Target, a SnoaL-like domain-containing protein: MNFLEEKTKLHELVDTFAILADEMKLHEQAQLFTEHGILESHSADGQVFTFQGREKIEKSCTDFMNLFEIHFHNNGQAVFEIQDENHATGTAYNITVLIGENENHENIMTTNGIVYHDQYQKINGQWFISKRESNFLWTKSEKYGE

Starting design, a 74-residue minibinder: EDDKVERIIKIIARIIGPDNEEAVEEIRKYLDKLEESGKPDKSSIFKVLRKVFKEFNVDDDDLNFVIFVIFILI

Computed backbone of the complex, before any changes:
């Protein structure tokens, strides 16, 4: 097993997830999960929301992203631990900026500080996300632009 | 900006509205009434949502998602 090669693949998986979200390719993004994969979101005040399976993940992410007109997922530092030939974990940081109009046609910019705690599974030579724990550490909304 | 109730109603309408217009209107009526008594807290808002979603037989997955969005954005 080439650990450097496998960690590079995991970095690309995590970055591809963010890129597909911003391109509104949420069906393709959901395929990055295993078939019964879990997206588990934790709000800043400790509430937990779980979306299981590619279909539910695609629908929830699509509905969430459709609340905004501009989407920007910027991944930061990420570290991976390869546990065996087909299992890995990771911690990845992300700042997401989402911009959309309120009722008064004012642009509202919502910024999220997020830490992902991920579990990965390798199937037929390809890494998938088996569980993504999205920890929304803080969120801020403000008027944007002119 | 201080119109959190209107933002919440917009979110609900986007998520369930096309198939559940009567439920959205009922939620608006309850939330407008709550707002007359002061700024409603999240607990009061979620009680209204659970009640109306049950009465109009709206999907529980949609309720869970609406609550999730409110906790993330509001």
């Amino acid at each position: 097993m080439n650990f450097l090669e496998e960690k590079t693949k995991l970095h690309e998986l995590v970055d591809t997830f963010a890129i597909l979200a911003d391109e509104m390719k949420l069906h393709e993004q959901a395929q990055l999960f295993t078939e019964h994969g879990i997206l588990e979101s934790h709000s800043a005040d400790g509430q937990v929301f779980t979306f299981q399976g590619r279909e539910k993940i695609e629908k929830s992410c699509t509905d969430f992203m459709n609340l905004f007109e501009i989407h920007f997922h910027n991944n930061g530092q990420a570290v991976f631990e390869i546990q065996d030939e087909n299992h890995a974990t990771g911690t990845a940081y992300n700042i997401t900026v989402l911009i959309g109009e309120n009722e008064n046609h004012e642009n509202i910019m919502t910024t999220n500080g997020i830490v992902y705690h991920d579990q990965y599974q390798k199937i037929n030579g390809q890494w998938f996300i088996s569980k993504r724990e999205s920890n929304f550490l803080w969120t801020k909304s403000e008027k944007y632009g002119e | 900006e201080d119109d959190k109730v209107e933002r919440i109603i917009k979110i609900i309408a986007r998520i369930i509205g096309p198939d559940n217009e009567e439920a959205v209107e009922e939620i608006r009526k309850y939330l407008d009434k709550l707002e007359e008594s002061g700024k409603p807290d999240k607990s009061s808002i979620f009680k209204v949502l659970r009640k109306v979603f049950k009465e109009f037989n709206v999907d529980d997955d949609d309720l869970n998602f609406v609550i999730f969005v409110i906790f993330i954005l509001i």

The site combines target strands carrying S41, S43, F49, F51 and F136 with a helical stretch carrying K56, K59, D63, F64 and L67. Loops add the acidic D45 and E103. The binder lays its fourth helix across the site's aromatic rings, while its first helix runs past target L67 and E103. Every structure and binding outcome here is a computational prediction, not a measurement.

The first design combines the binder mutations E1R, F68V and I72L. They are predicted to destabilize the complex greatly. Binder E1 has no lasting contact, but in the fourth helix, binder F68 lies against target S41, F49, F51 and F64, and I72 against target S43, F64 and F136. The mutant cannot be placed reliably, so its contacts are unknown. Disturbing two central side chains is a plausible cause. The starting design remains the running best.

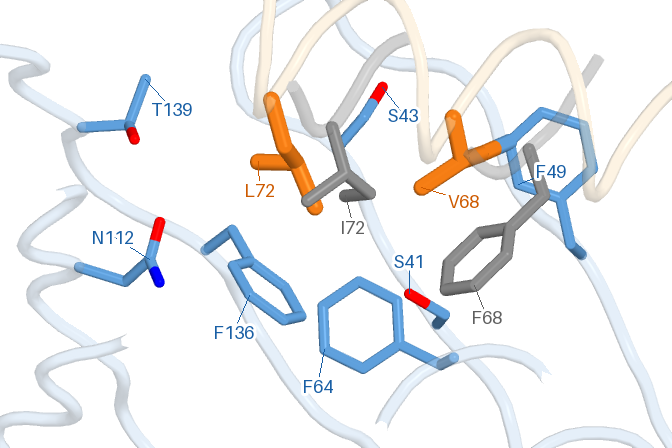
Binder F68V and I72L near target F49, F64 and F136, with old side chains gray, new ones orange and target residues blue. These views use one predicted model apiece and draw its polar contacts as dashes; a bond that most other predictions lack is treated as absent in the text.

The next design tries E1L, F68M and I72P, which sharply reduce predicted binding. Again, no dependable binding arrangement emerges. Methionine is hydrophobic but lacks a flat ring, and proline tends to break helices, so either could contribute. The mutations are discarded.

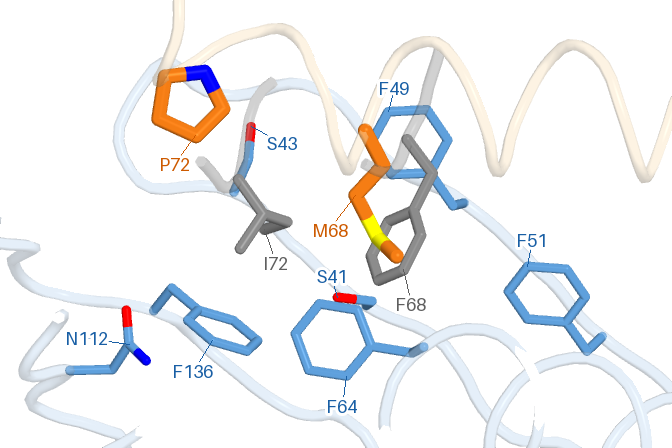
Binder F68M and I72P among target F49, F51, F64 and F136.

With I67T, in the fourth helix, the design is predicted to bind better than the running best. Threonine rests against target F49 as isoleucine does, so a smaller, more polar residue can keep this contact. Elsewhere, binder N64 gains a hydrogen bond to the backbone of target T50, binder E6 loses a close like-charge approach to target E103, and binder F71 leaves target D45. The benefit may therefore be indirect. I67T is carried forward.

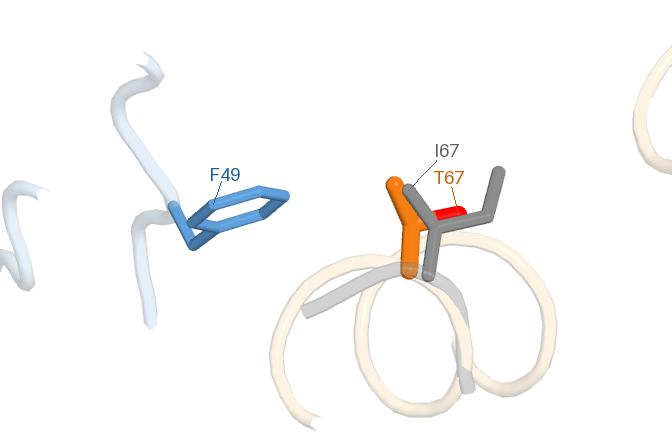
Binder I67T beside target F49.

Adding R14D, F65T and I72Q destabilizes the modelled complex. In the first helix, R14 hydrogen-bonds to the backbone of target N66 and leans on target L67, whereas aspartate only grazes that leucine. Binder F65 touches target F51, S60, D63 and F64, of which threonine keeps only D63. Binder Q72 keeps target F136 and forms a hydrogen bond with target N112, but loses target S43 and F64. Any of these losses could matter, and the set is dropped.

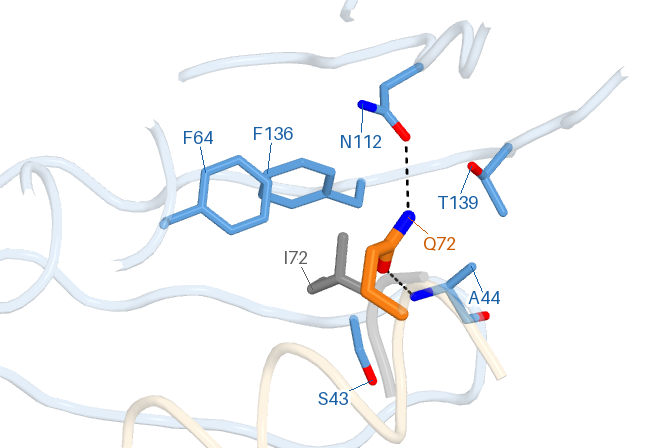
Binder I72Q with target S43, F64, N112 and F136.

In this binder, F68H reduces predicted binding. Histidine stays against target S41, F49 and F51 and adds a hydrogen bond to the serine, but no longer reaches target F64. In so aromatic a pocket, a polar bond apparently does not repay the lost hydrophobic contact. Phenylalanine stays.

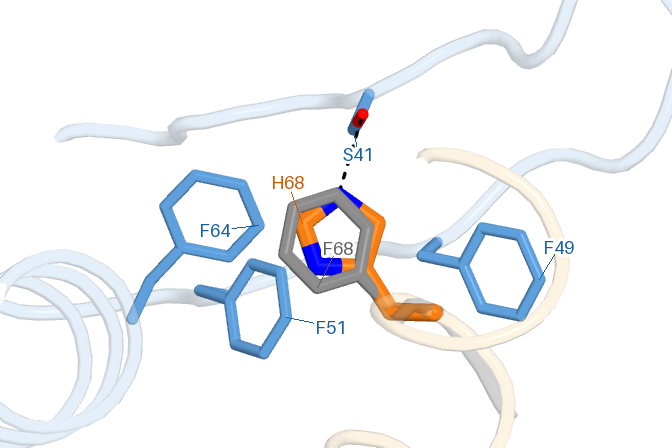
Binder F68H with target S41, F49, F51 and F64.

Tried alone, I72L gives worse computed binding than the running best. Leucine keeps target F64 and F136, and its backbone hydrogen-bonds to target T139, but contact with target S43 disappears. The two side chains are isomers, which suggests that this spot is sensitive to where the chain branches. Isoleucine is retained.

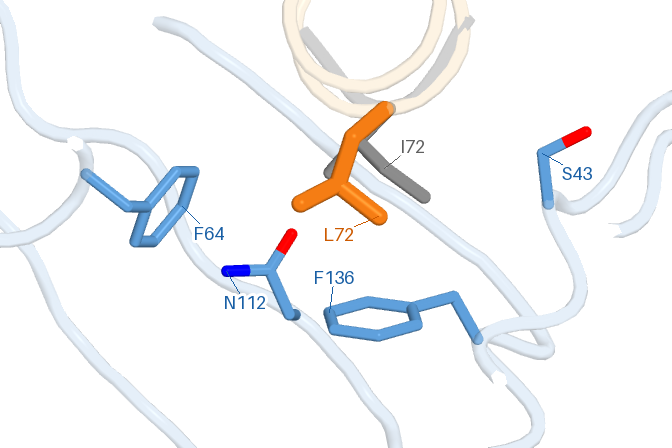
Binder I72L near target S43, F64 and F136.

The mutation F65Y is predicted to destabilize the complex severely. Binder F65 sits among target F51, S60, D63 and F64, while the tyrosine design has no trustworthy placement. There may be no room for the added hydroxyl, though no contacts are available to confirm this. The running best is unchanged.

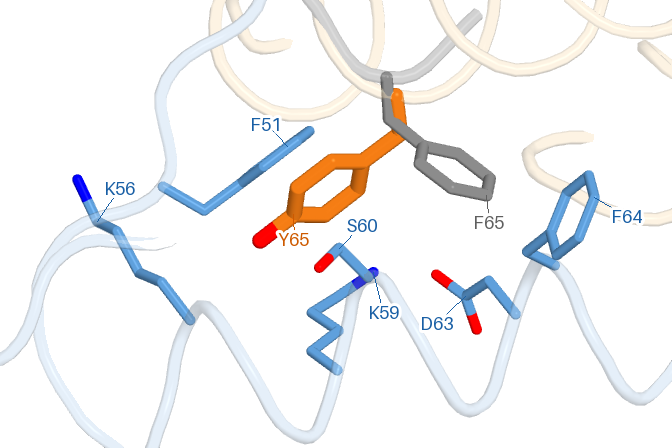
Binder F65Y amid target F51, S60, D63 and F64.

In the first helix, K10Y boosts predicted binding. Lysine touches target E103 alone, whereas tyrosine covers target N102 too, so its broad ring may offer a better surface here. Binder R14 also gains a hydrogen bond to the backbone of target L67, and binder F71 returns to target D45, although the bond from binder N64 to target T50 is lost. K10Y joins the running best.

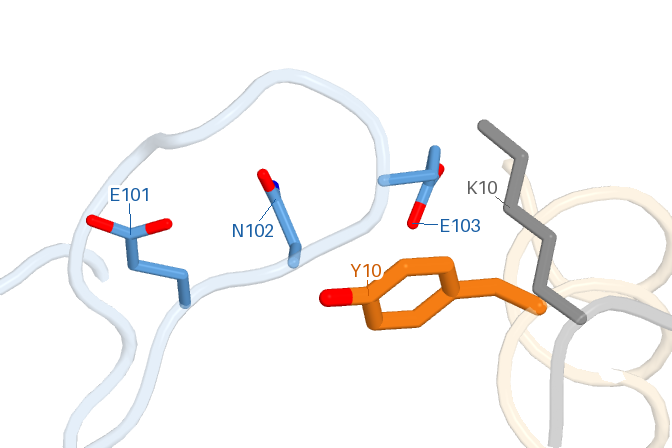
Binder K10Y alongside target E101, N102 and E103.

A design with I15P, F65L and F71Y is predicted to bind far worse than the running best. Binder I15 only brushes target L67, and its replacement meets target D63. Binder L65 keeps target S60 and D63 but loses both aromatic partners, while Y71 preserves contact with target D45, Q47 and F49. A salt bridge forms between binder D62 and target K59, but another breaks between binder K42 and target D45, and binder F68 loses target F51. Proline may distort the first helix, though its effect is not isolated. None of the three is kept.

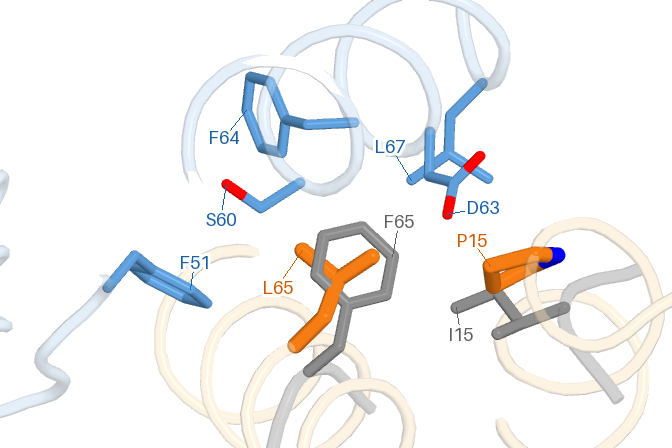
Binder F65L and I15P near target F51, S60, D63, F64 and L67.

In the fourth helix, N64T destabilizes the predicted complex. Asparagine lightly touches target F49, T50 and F51, and threonine only the first of these. Such faint contacts do not readily explain the result. Asparagine stays.

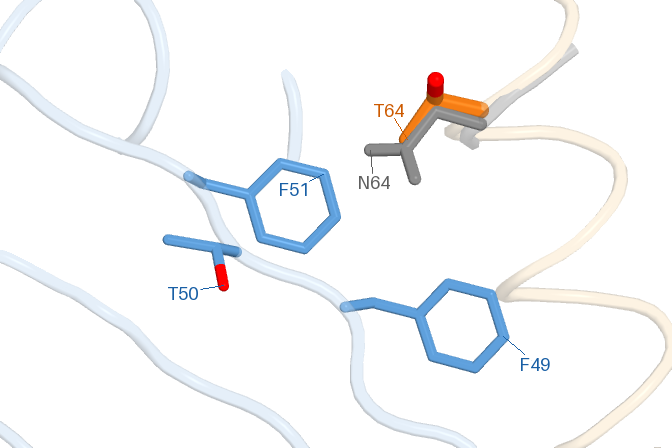
Binder N64T beside target F49, T50 and F51.

Together, D3Q, F65S and V69A boost computed binding. Binder position 3, in a loop, skims target E103 before and after, but sheds its negative charge. Binder S65 gives up the ring's broad contacts and hydrogen-bonds to target D63, while position 69 shifts from target L67 to F64. Binder I15 now meets target D63, and binder D61 and D62 reach target K59, the latter through a salt bridge. Binder R14 loses its bond to target L67, and binder T67 leaves target F49.

Smaller side chains may let the binder settle closer to the target helix, although no single mutation can take the credit. All three are carried forward.

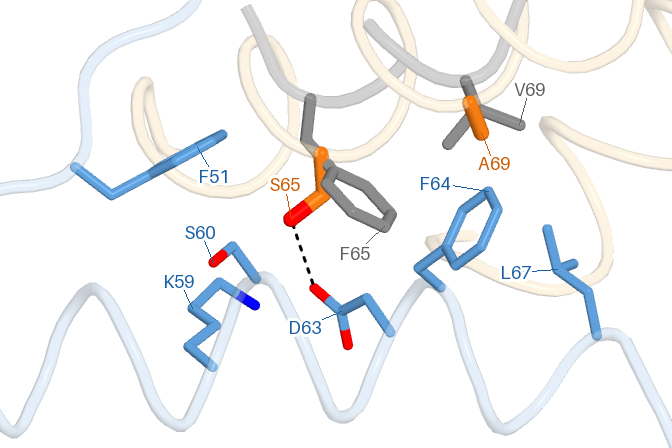
Binder F65S and V69A facing target K59, D63, F64 and L67.

Next come R7K, R14F and F68Y, which give worse predicted binding than the running best. Binder R7 lies against target E103, whereas lysine only grazes it and target S141. Binder F14 touches target N66 and L67 but lacks arginine's hydrogen bond. Binder Y68 gains a hydrogen bond to target S41 and loses target F136. As with histidine, bonding to that serine accompanies a setback, though here the other mutations may share the blame. The set is dropped.

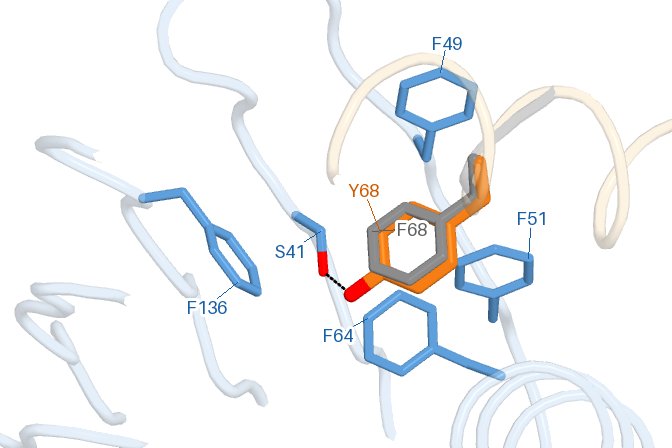
Binder F68Y among target S41, F49, F51, F64 and F136.

The binder mutations S43E, F46N and I74V leave the predicted stability of the complex about the same. The first two lie in the third helix and the last at the chain's end. None holds a lasting target contact before or after, which probably explains the tolerance, even though binder F71 slips off target S43 and D45. They are not adopted.

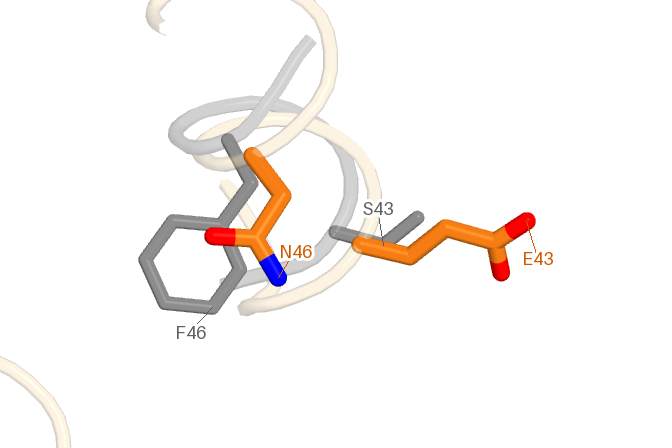
Binder S43E and F46N, with no target residue close enough to draw.

On its own, I72P greatly reduces predicted binding. Isoleucine's contacts with target S43, F64 and F136 all vanish, and neighbouring binder L73 loses target F64 and F68. Proline cannot donate a backbone hydrogen bond, so it likely deforms the end of the fourth helix. New contacts from binder R7 and I11 in the first helix do not compensate, and isoleucine stays.

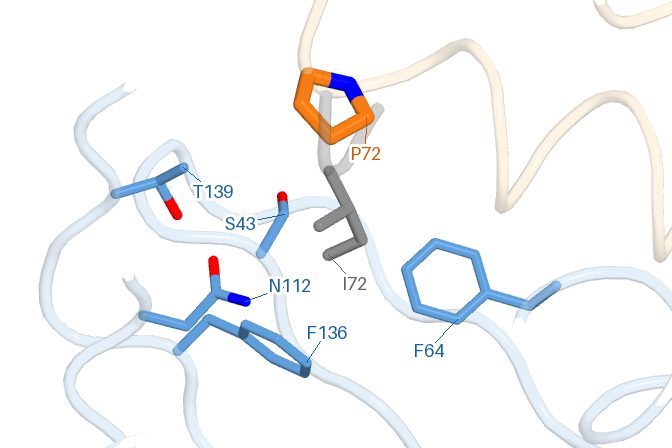
Binder I72P near target S43, F64 and F136.

With D61T, in the fourth helix, computed binding is worse than for the running best. Threonine still touches target K59 but cannot form aspartate's salt bridge with target K56, and binder F68 also loses target F51. A negative charge seems valuable beside these two lysines, and aspartate is retained.

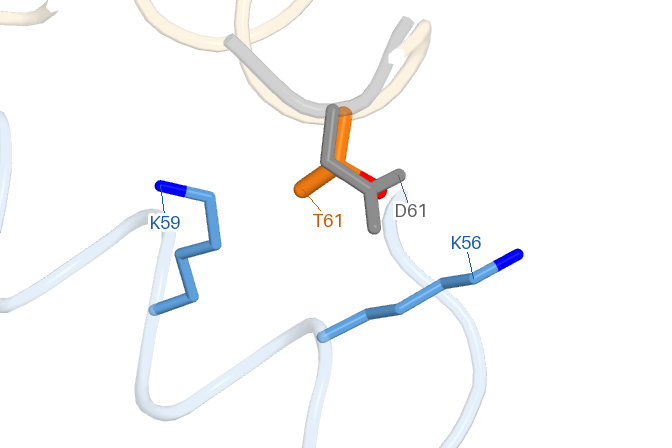
Binder D61T with target K56 and K59.

In the first helix, E6Q leaves the modelled complex about as stable as before. Both residues lie against target E103, and removing the like charge brings no evident gain. Binder T67 regains target F49, while binder R7 and F71 lose target E103 and S43, respectively. The running best stands.

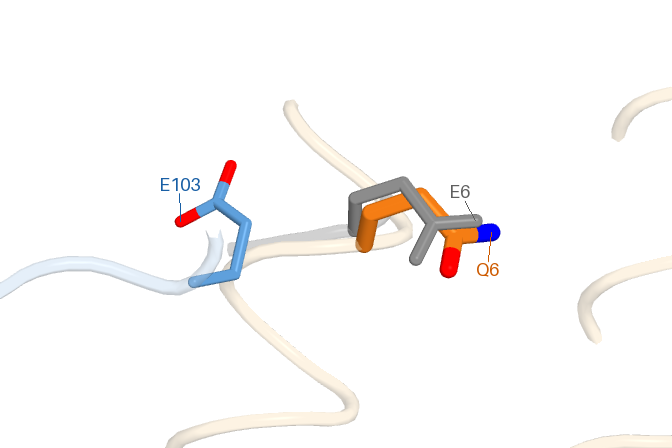
Binder E6Q beside target E103.

Near the end of the fourth helix, L73I does not appreciably alter predicted binding. Either isomer contacts target F64 and F68, so branching appears to matter less here than at binder position 72. The mutation is not carried forward.

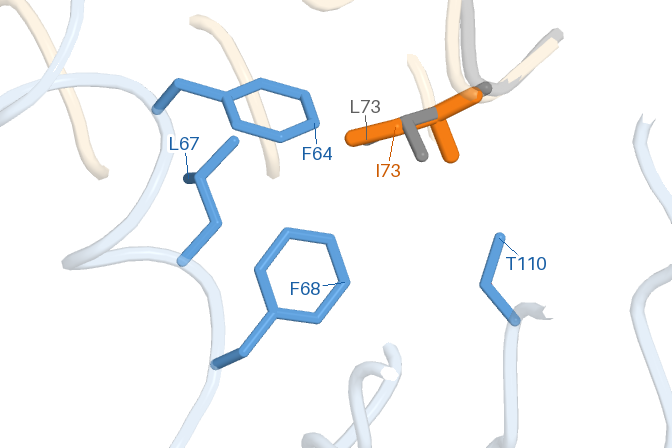
Binder L73I near target F64, L67, F68 and T110.

The best design overall carries D3Q, K10Y, F65S, I67T and V69A. It is predicted to bind far better than the starting design, with a confidently modelled interface.

Final sequence: EDQKVERIIYIIARIIGPDNEEAVEEIRKYLDKLEESGKPDKSSIFKVLRKVFKEFNVDDDDLNSVTFAIFILI

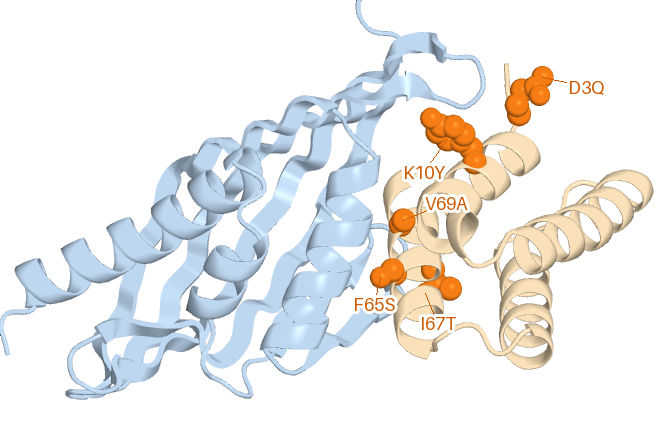
The whole final complex, with the target pale blue, the binder pale orange and side chains that differ from the start as orange spheres.

The predictions favor a binder whose fourth helix presents closely fitting hydrophobic side chains to the target's aromatic patch. Phenylalanine at binder position 68 meets target F49, F51, F64 and F136, and isoleucine at 72 fits against target S43, F64 and F136. Binder F71 and either leucine or isoleucine at 73 extend that surface.

Toward the target helix, they favor aspartates at binder positions 61 and 62, opposite target K56 and K59, and the small S65 and A69, which are supported only as a set with Q3. Threonine is preferred to isoleucine at binder position 67, and asparagine to threonine at 64. In the first helix, Y10 covers target N102 and E103 and bonds to the backbone of target E101, while R14 bonds to that of target N66.

The changes to avoid in the binder are proline in the contacting helices, tyrosine at 65, leucine at 72, loss of the charge at 61, and trading hydrophobic fit at 68 or 72 for a hydrogen bond.